# Side-chain requirements of a nanobody against a thioredoxin-like ferredoxin

Target, a thioredoxin-like [2Fe-2S] ferredoxin from the Bacteroidota/Chlorobiota group: MSKKYELPSQVVCMCMGSKCRKYNKDYYKDLKDALKKSHLHHQVEILKTDCTGRCKFAPVVCFQPQNRWLIDFSEKEWQKNIQDLFEIKL

Starting nanobody (VHH): QVQLVESGGALVQPGGSLRLSCAASGFTVRNLLSRWYRQAPGKEREWVAGMHGRGDRTSYEDSVKGRFTISRDDARNTVYLQMNSLKPEDTAVYYCNVRYDGNYWGQGTQVTVSS

Predicted starting complex, target first:
Amino acid sequence: MSKKYELPSQVVCMCMGSKCRKYNKDYYKDLKDALKKSHLHHQVEILKTDCTGRCKFAPVVCFQPQNRWLIDFSEKEWQKNIQDLFEIKL
Amino acid sequence: QVQLVESGGALVQPGGSLRLSCAASGFTVRNLLSRWYRQAPGKEREWVAGMHGRGDRTSYEDSVKGRFTISRDDARNTVYLQMNSLKPEDTAVYYCNVRYDGNYWGQGTQVTVSS
């Protein structure tokens, strides 16, 4: 498929397993709102996932295609990565 | 109605301390993501500190780590920012933010660090 047609160029996989959702529910809502406000919501897709078996490392997200994984991360790391990847201040 | 009101901003000397308060009404801050931001004149607003849930995870911007502490008193429905070893570069309007069904902001409280 040609990349000039509507598929997202970036994906954020966010674990919503019970331990991850404790943090990721807020991070998801903030990112969703910020992407829409920045008109990036068609280029960046958030994929909510079930438990990946990494509950000891909660919270877990990954960014694609960069293959950047965040585990056991703080809001500081979240804010930094969103700024670095999407130039959004949350 | 939902409201956040900051207080405690003041003029202090370098090396001094302040505690900012953010009183919430219309909703309960327990178990919510709470944050402090600041905006110095001529600069963009920047994130300073964040706290999740019952305070089990906190984090800080590098320039304030070790000097500032975010906390919460659930009985008073109030979020705090304890600021120690204040420096002139900490001069800013400080804003409380809480993530509820949206992001809610207070009006800001002015902190000025000057000799």
């Amino acid at each position: 498929m040609s990349k000039k047609y509507e598929l997202p160029s970036q994906v954020v996989c966010m674990c919503m397993g019970s331990k991850c959702r404790k943090y990721n529910k807020d991070y998801y809502k903030d990112l969703k709102d910020a992407l829409k406000k920045s008109h990036l919501h068609h280029q960046v897709e958030i994929l909510k996932t079930d438990c990946t078996g990494r509950c000891k490392f909660a919270p877990v997200v990954c960014f694609q295609p960069q293959n950047r994984w965040l585990i056991d991360f703080s809001e500081k790391e979240w804010q930094k990565n969103i700024q670095d990847l999407f130039e959004i201040k949350l | 109605q939902v409201q956040l009101v900051e207080s405690g901003g003041a003029l202090v000397q370098p090396g001094g301390s302040l505690r900012l308060s953010c009183a919430a009404s219309g909703f309960t801050v327990r178990n919510l993501l709470s944050r402090w931001y600041r905006q110095a004149p001529g600069k963009e607003r920047e994130w300073v500190a964040g706290m999740h849930g019952r305070g089990d995870r906190t984090s800080y911007e590098d320039s304030v780590k070790g000097r500032f502490t975010i906390s919460r008193d659930d009985a008073r429905n109030t979020v705090y920012l304890q600021m120690n070893s204040l420096k002139p570069e900490d001069t800013a309007v400080y804003y409380c933010n809480v993530r509820y069904d949206g992001n809610y902001w207070g009006q800001g409280t002015q902190v000025t660090v000057s000799s």

The site comprises a helical stretch of the target bearing K22, Y23, D26, Y27, K29, D30 and D33, a second bearing E75, K76 and Q79, and loop residues including D72, F73, K89 and L90. The nanobody meets it with all three CDRs and part of its framework. Residues are numbered sequentially along each chain, without an antibody numbering scheme.

All structures and outcomes here are computed predictions, and real binding may differ. Each design makes one swap in the working design, the best sequence so far, which is initially the starting nanobody.

## 1. R35L

According to the model, R35L probably impairs recognition of the target severely. The binder's R35, in CDR1, forms salt bridges with target D30 and E75 and packs against E75, linking the two helical stretches. Leucine is shorter and uncharged, so it presumably leaves these carboxylates without a partner. The variant cannot be placed reliably on the target.

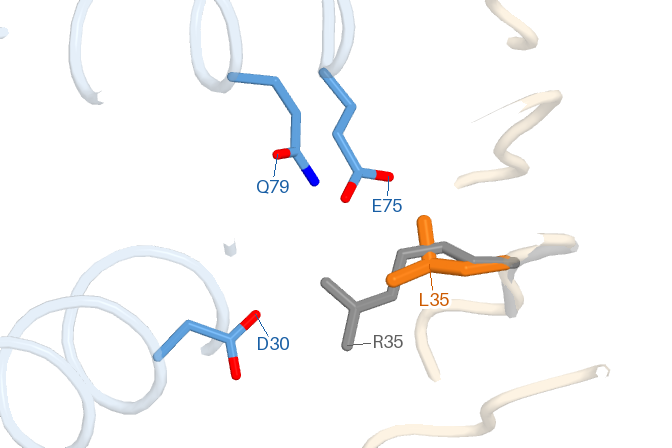
R35L laid onto the earlier pose near target D30, E75 and Q79, with the old side chain gray, the new one orange and target residues blue. Only one of the repeated predictions is pictured each time, with dashes for its possible hydrogen bonds; the text counts only contacts that most of the models share.

## 2. H52R

The H52R variant is predicted to associate with the target far less readily than the working design. In CDR2, H52 rests against target Y23 and Y27 and hydrogen-bonds to Y27. A compact ring may suit these tyrosines better than a long, flexible arginine, although no dependable binding arrangement emerges to show this.

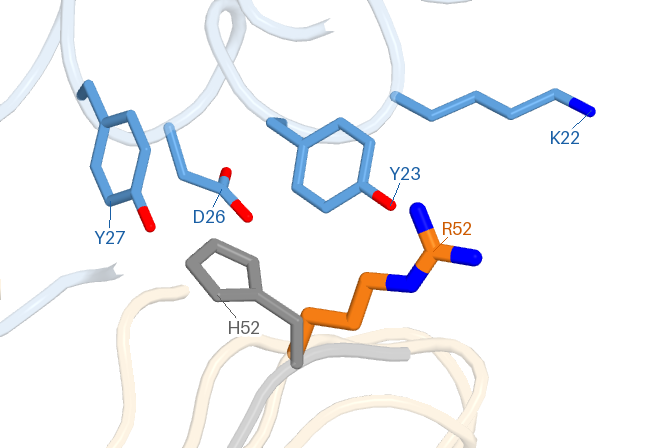
H52R with target K22, Y23, D26 and Y27.

## 3. L33Y

Against the working design, L33Y likely loses on binding. L33, in CDR1, packs only against target D26; tyrosine keeps that contact and also packs against and hydrogen-bonds to E75. The binder's H52 gains packing and a hydrogen bond with D26, while its D56 loses a hydrogen bond to target Y23 and its R99 stops packing on D26. This mixed exchange does not clearly explain the decline.

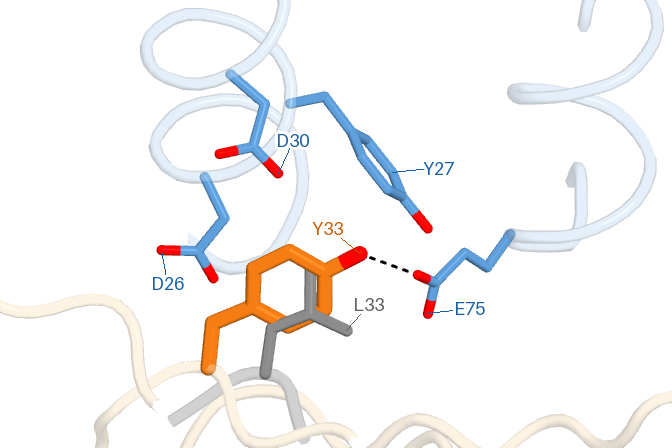
L33Y with target D26, Y27, D30 and E75.

## 4. S59Y

Carrying S59Y, the nanobody is expected to be a much weaker binder than the working design. S59, in CDR2, only grazes target S74, E75 and K76, and with tyrosine there the complex has no well-defined arrangement. A light contact need not mean spare room, and the ring may be too large to fit beside these residues.

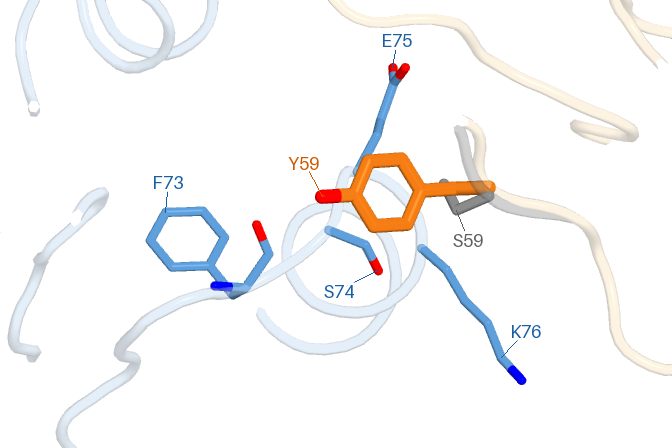
S59Y laid onto the earlier pose near target F73, S74, E75 and K76.

## 5. D56N

D56N is modeled next, and it appears to impair binding greatly. D56, in CDR2, hydrogen-bonds to target Y23, whereas the variant finds no convincing position on the target. Asparagine is similar in size and can still form hydrogen bonds, so the contact alone does not explain so large an effect. Losing a negative charge near target K22 may contribute.

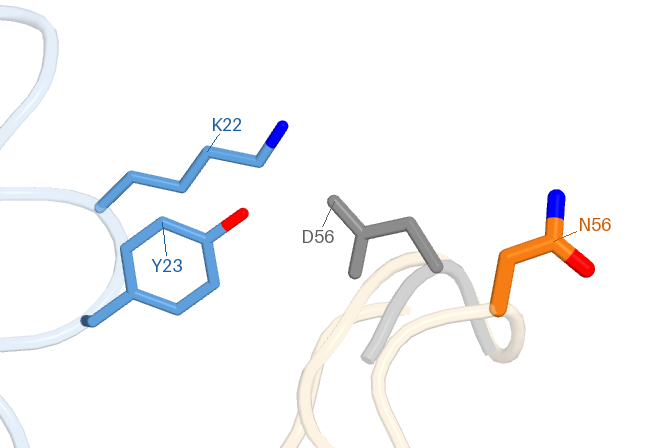
D56N laid onto the earlier pose near target K22 and Y23.

## 6. S59R

In the model, S59R probably harms recognition of the target badly. Arginine might seem a good partner for the nearby target E75, but the light contacts of S59 give way to an uncertain complex. Since tyrosine and arginine differ in chemistry and fare alike, their bulk is the likeliest common cause.

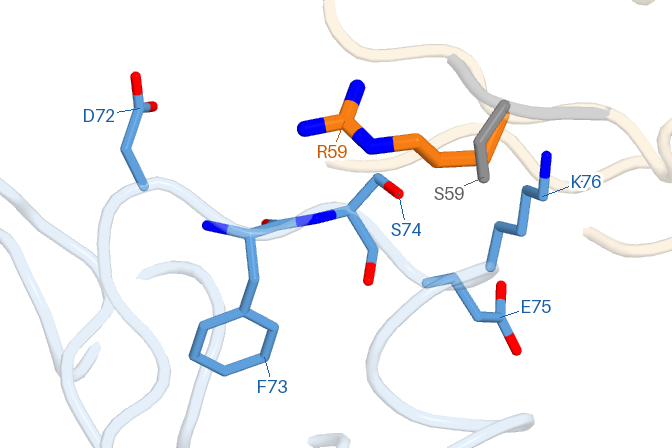
S59R laid onto the earlier pose near target D72, F73, S74, E75 and K76.

## 7. R35S

With R35S, the nanobody is predicted to associate far less readily than the working design. Serine is polar, but it has neither the charge nor the reach with which arginine joins target D30 and E75, and the binding geometry is unresolved. Polarity alone seems insufficient here.

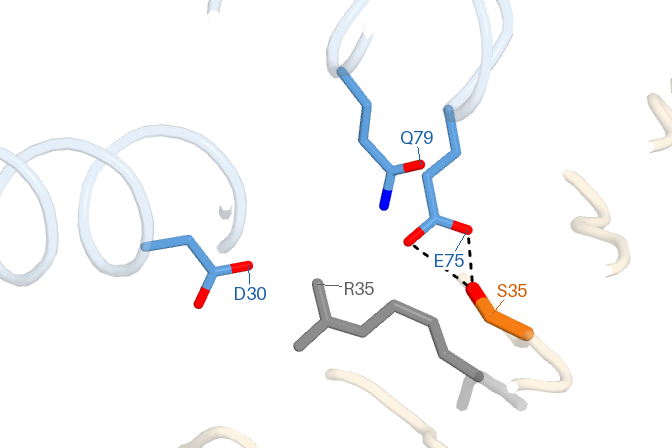
R35S with target D30, E75 and Q79.

## 8. R99Y

Compared with the working design, R99Y likely loses on binding by a wide margin. R99, in CDR3, packs against target D26 and K29 and forms salt bridges with D30 and D33. Tyrosine offers surface for packing but no positive charge for the aspartates, which may be why no reliable complex is obtained.

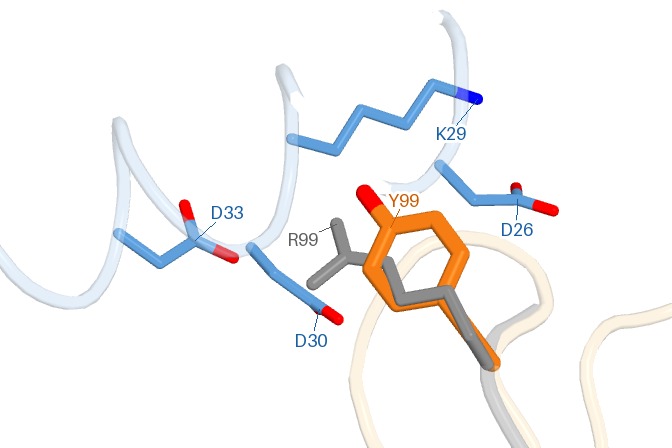
R99Y laid onto the earlier pose near target D26, K29, D30 and D33.

## 9. R35H

R35H probably makes the nanobody a far weaker binder than the working design. Histidine can donate hydrogen bonds, but it is short and mostly uncharged at neutral pH, and so is unlikely to replace the salt bridges to target D30 and E75. The model again cannot settle on a pose.

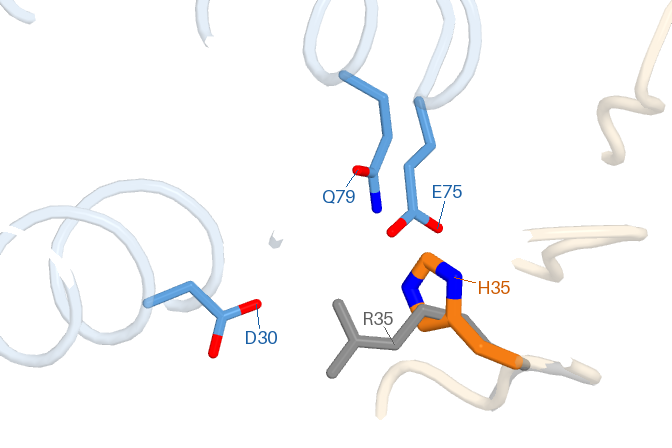
R35H laid onto the earlier pose near target D30, E75 and Q79.

## 10. R99Q

When R99Q is modeled, it appears to weaken binding sharply. Glutamine retains some of arginine's flexibility and hydrogen bonding, yet the variant's placement is unreliable. Together with the tyrosine result, this suggests that the salt bridges to target D30 and D33 are central to what R99 provides.

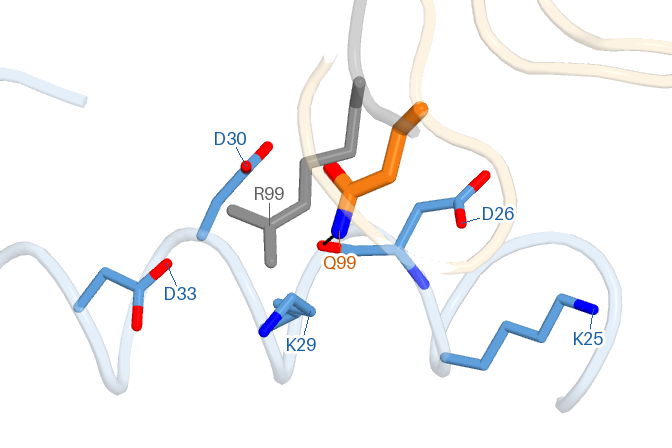
R99Q with target K25, D26, K29, D30 and D33.

## 11. L33W

By the model's account, L33W probably enhances recognition of the target. Where leucine touches only target D26, tryptophan packs against D26, Y27, D30 and E75 and hydrogen-bonds to E75. The binder's H52 gains a hydrogen bond to D26, while D56 loses its bond to Y23 and R99 its packing on D26.

Tyrosine at position 33 produces those same shifts in the neighbors and also bonds to E75, so the advantage plausibly lies in the broader indole ring reaching Y27 and D30. The D56 hydrogen bond also seems dispensable in this setting. L33W is carried into the working design.

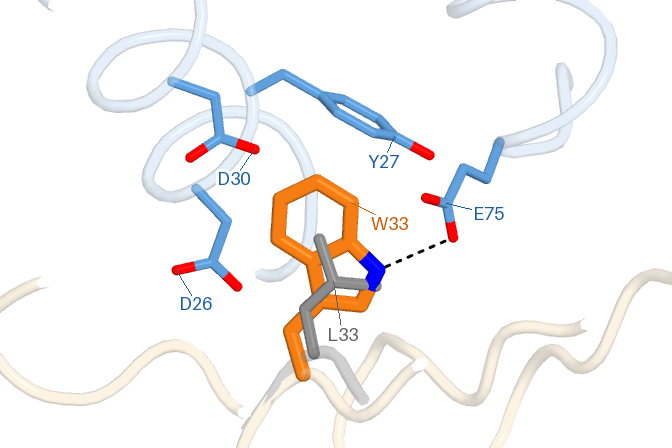
L33W with target D26, Y27, D30 and E75.

## 12. Y100D

The Y100D variant is predicted to associate more readily than the working design. Y100, in CDR3, has no lasting contact with the target, whereas D100 hydrogen-bonds through its backbone to target K29. The adjacent binder residue D101 gains a salt bridge with K29, and binder N103 loses its hydrogen bond to target D30.

Because the new contacts do not involve the new side chain, the benefit is probably indirect, perhaps a resettling of the loop toward the lysine. Y100D joins L33W in the working design.

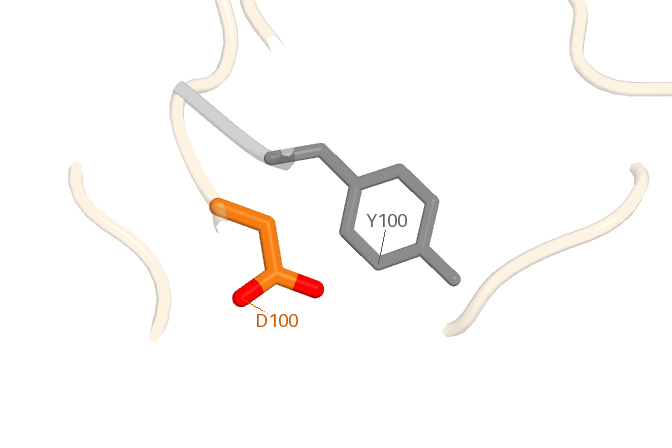
Y100D, with no target residue close enough to be drawn.

## 13. H52R

Against the working design, now carrying L33W/Y100D, H52R likely loses heavily on binding. Histidine here packs against target Y23 and Y27 and hydrogen-bonds to D26. Arginine keeps the Y23 packing, forms a salt bridge with D26 and hydrogen-bonds to the backbone of K22, but loses Y27. Given the similar outcome in design 2, the fit of a ring against the tyrosines seems to matter more than an added salt bridge.

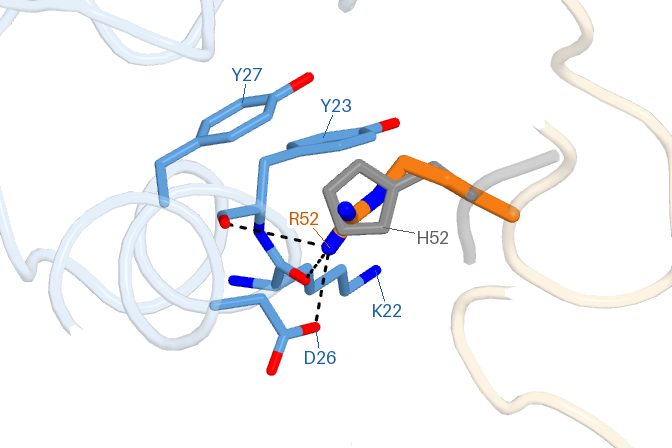
H52R in the L33W/Y100D background, with target K22, Y23, D26 and Y27.

## 14. R35Y

Carrying R35Y, the nanobody is probably a much weaker binder than the working design. Tyrosine restores some of the bulk missing from the other replacements, but cannot form salt bridges with target D30 and E75, and no trustworthy pose results. Every substitute tried here lacks arginine's full positive charge, pointing to charge, probably together with reach, as the requirement.

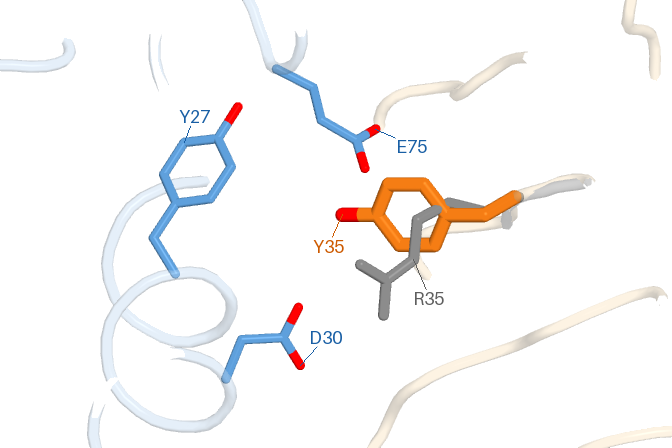
R35Y laid onto the earlier pose near target Y27, D30 and E75.

## 15. S34V

Modeling S34V suggests that it leaves binding essentially unaffected. This CDR1 position lies between the binder's W33 and R35, yet neither serine nor valine holds a contact with the target, presumably because the side chain points away. R99 regains its packing on target D26 without evident benefit, and the swap is not kept.

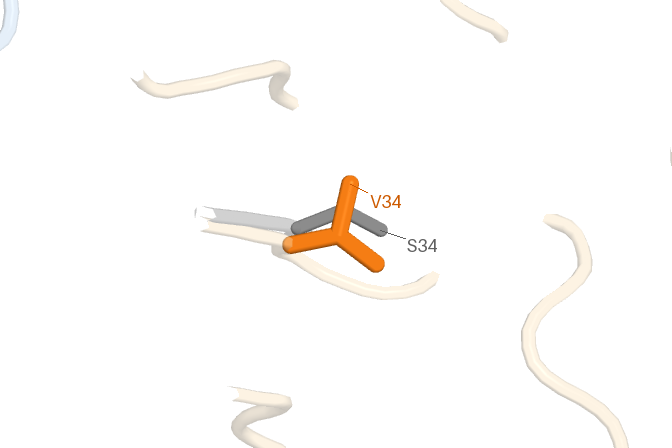
S34V, with no target residue close enough to be drawn.

## 16. V29I

According to the model, V29I probably leaves recognition of the target intact. The swap slightly enlarges a hydrophobic CDR1 residue that has no persistent target contact before or after. The binder's R57 gains hydrogen bonds to target Y23 and the backbone of A58, but these bring no clear advantage, and V29 stays.

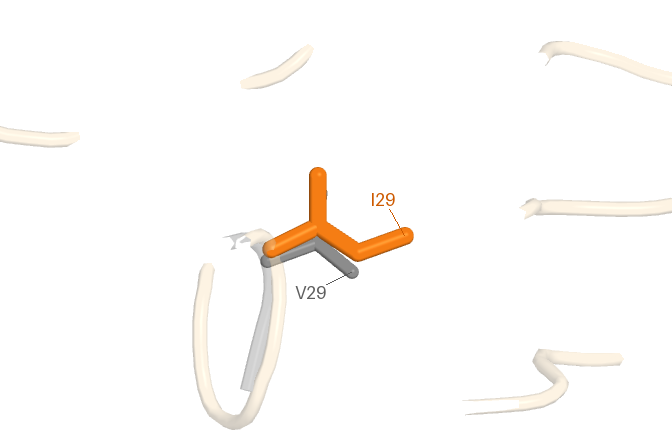
V29I, with no target residue close enough to be drawn.

## The resulting design and what the target favors

The best design overall is L33W/Y100D, which is predicted to bind better than the starting nanobody, with moderate confidence in the modeled interface.

Its sequence: QVQLVESGGALVQPGGSLRLSCAASGFTVRNLWSRWYRQAPGKEREWVAGMHGRGDRTSYEDSVKGRFTISRDDARNTVYLQMNSLKPEDTAVYYCNVRDDGNYWGQGTQVTVSS

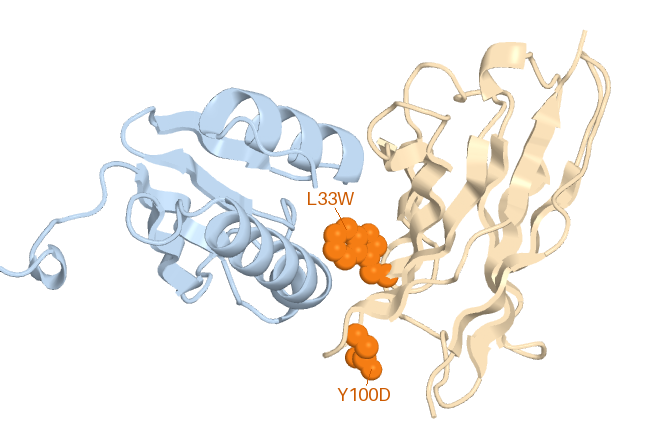
The whole complex, with the target pale blue, the binder pale orange and the L33W/Y100D side chains as orange spheres.

The predictions favor long, positively charged side chains facing the target's acidic patch: binder R35 for D30 and E75, and binder R99 for D30 and D33. Beside them, position 33 does best with tryptophan, which spans target D26, Y27, D30 and E75, while tyrosine does worse than leucine. In CDR2, the model prefers histidine at 52 against target Y23 and Y27, aspartate at 56, and the small serine at 59, which in the best design hydrogen-bonds to the backbone of target K76. In CDR3, aspartate at 100 is favored, apparently by helping the loop engage target K29.

Further contacts persist from the start but are not tested by any swap. Binder Y37 packs on target L90, W47 lies against E75, K76 and Q79, and E44, R57 and D62 form salt bridges with target K89, D72 and K76, respectively.

The predictions argue against removing the charge at binder positions 35, 56 or 99, adding bulk at 59, or placing arginine at 52, and they offer little reward for modest swaps at 29 and 34. They favor keeping the charged anchors and filling the surface between the target's helical stretches with a broad, well-fitting ring.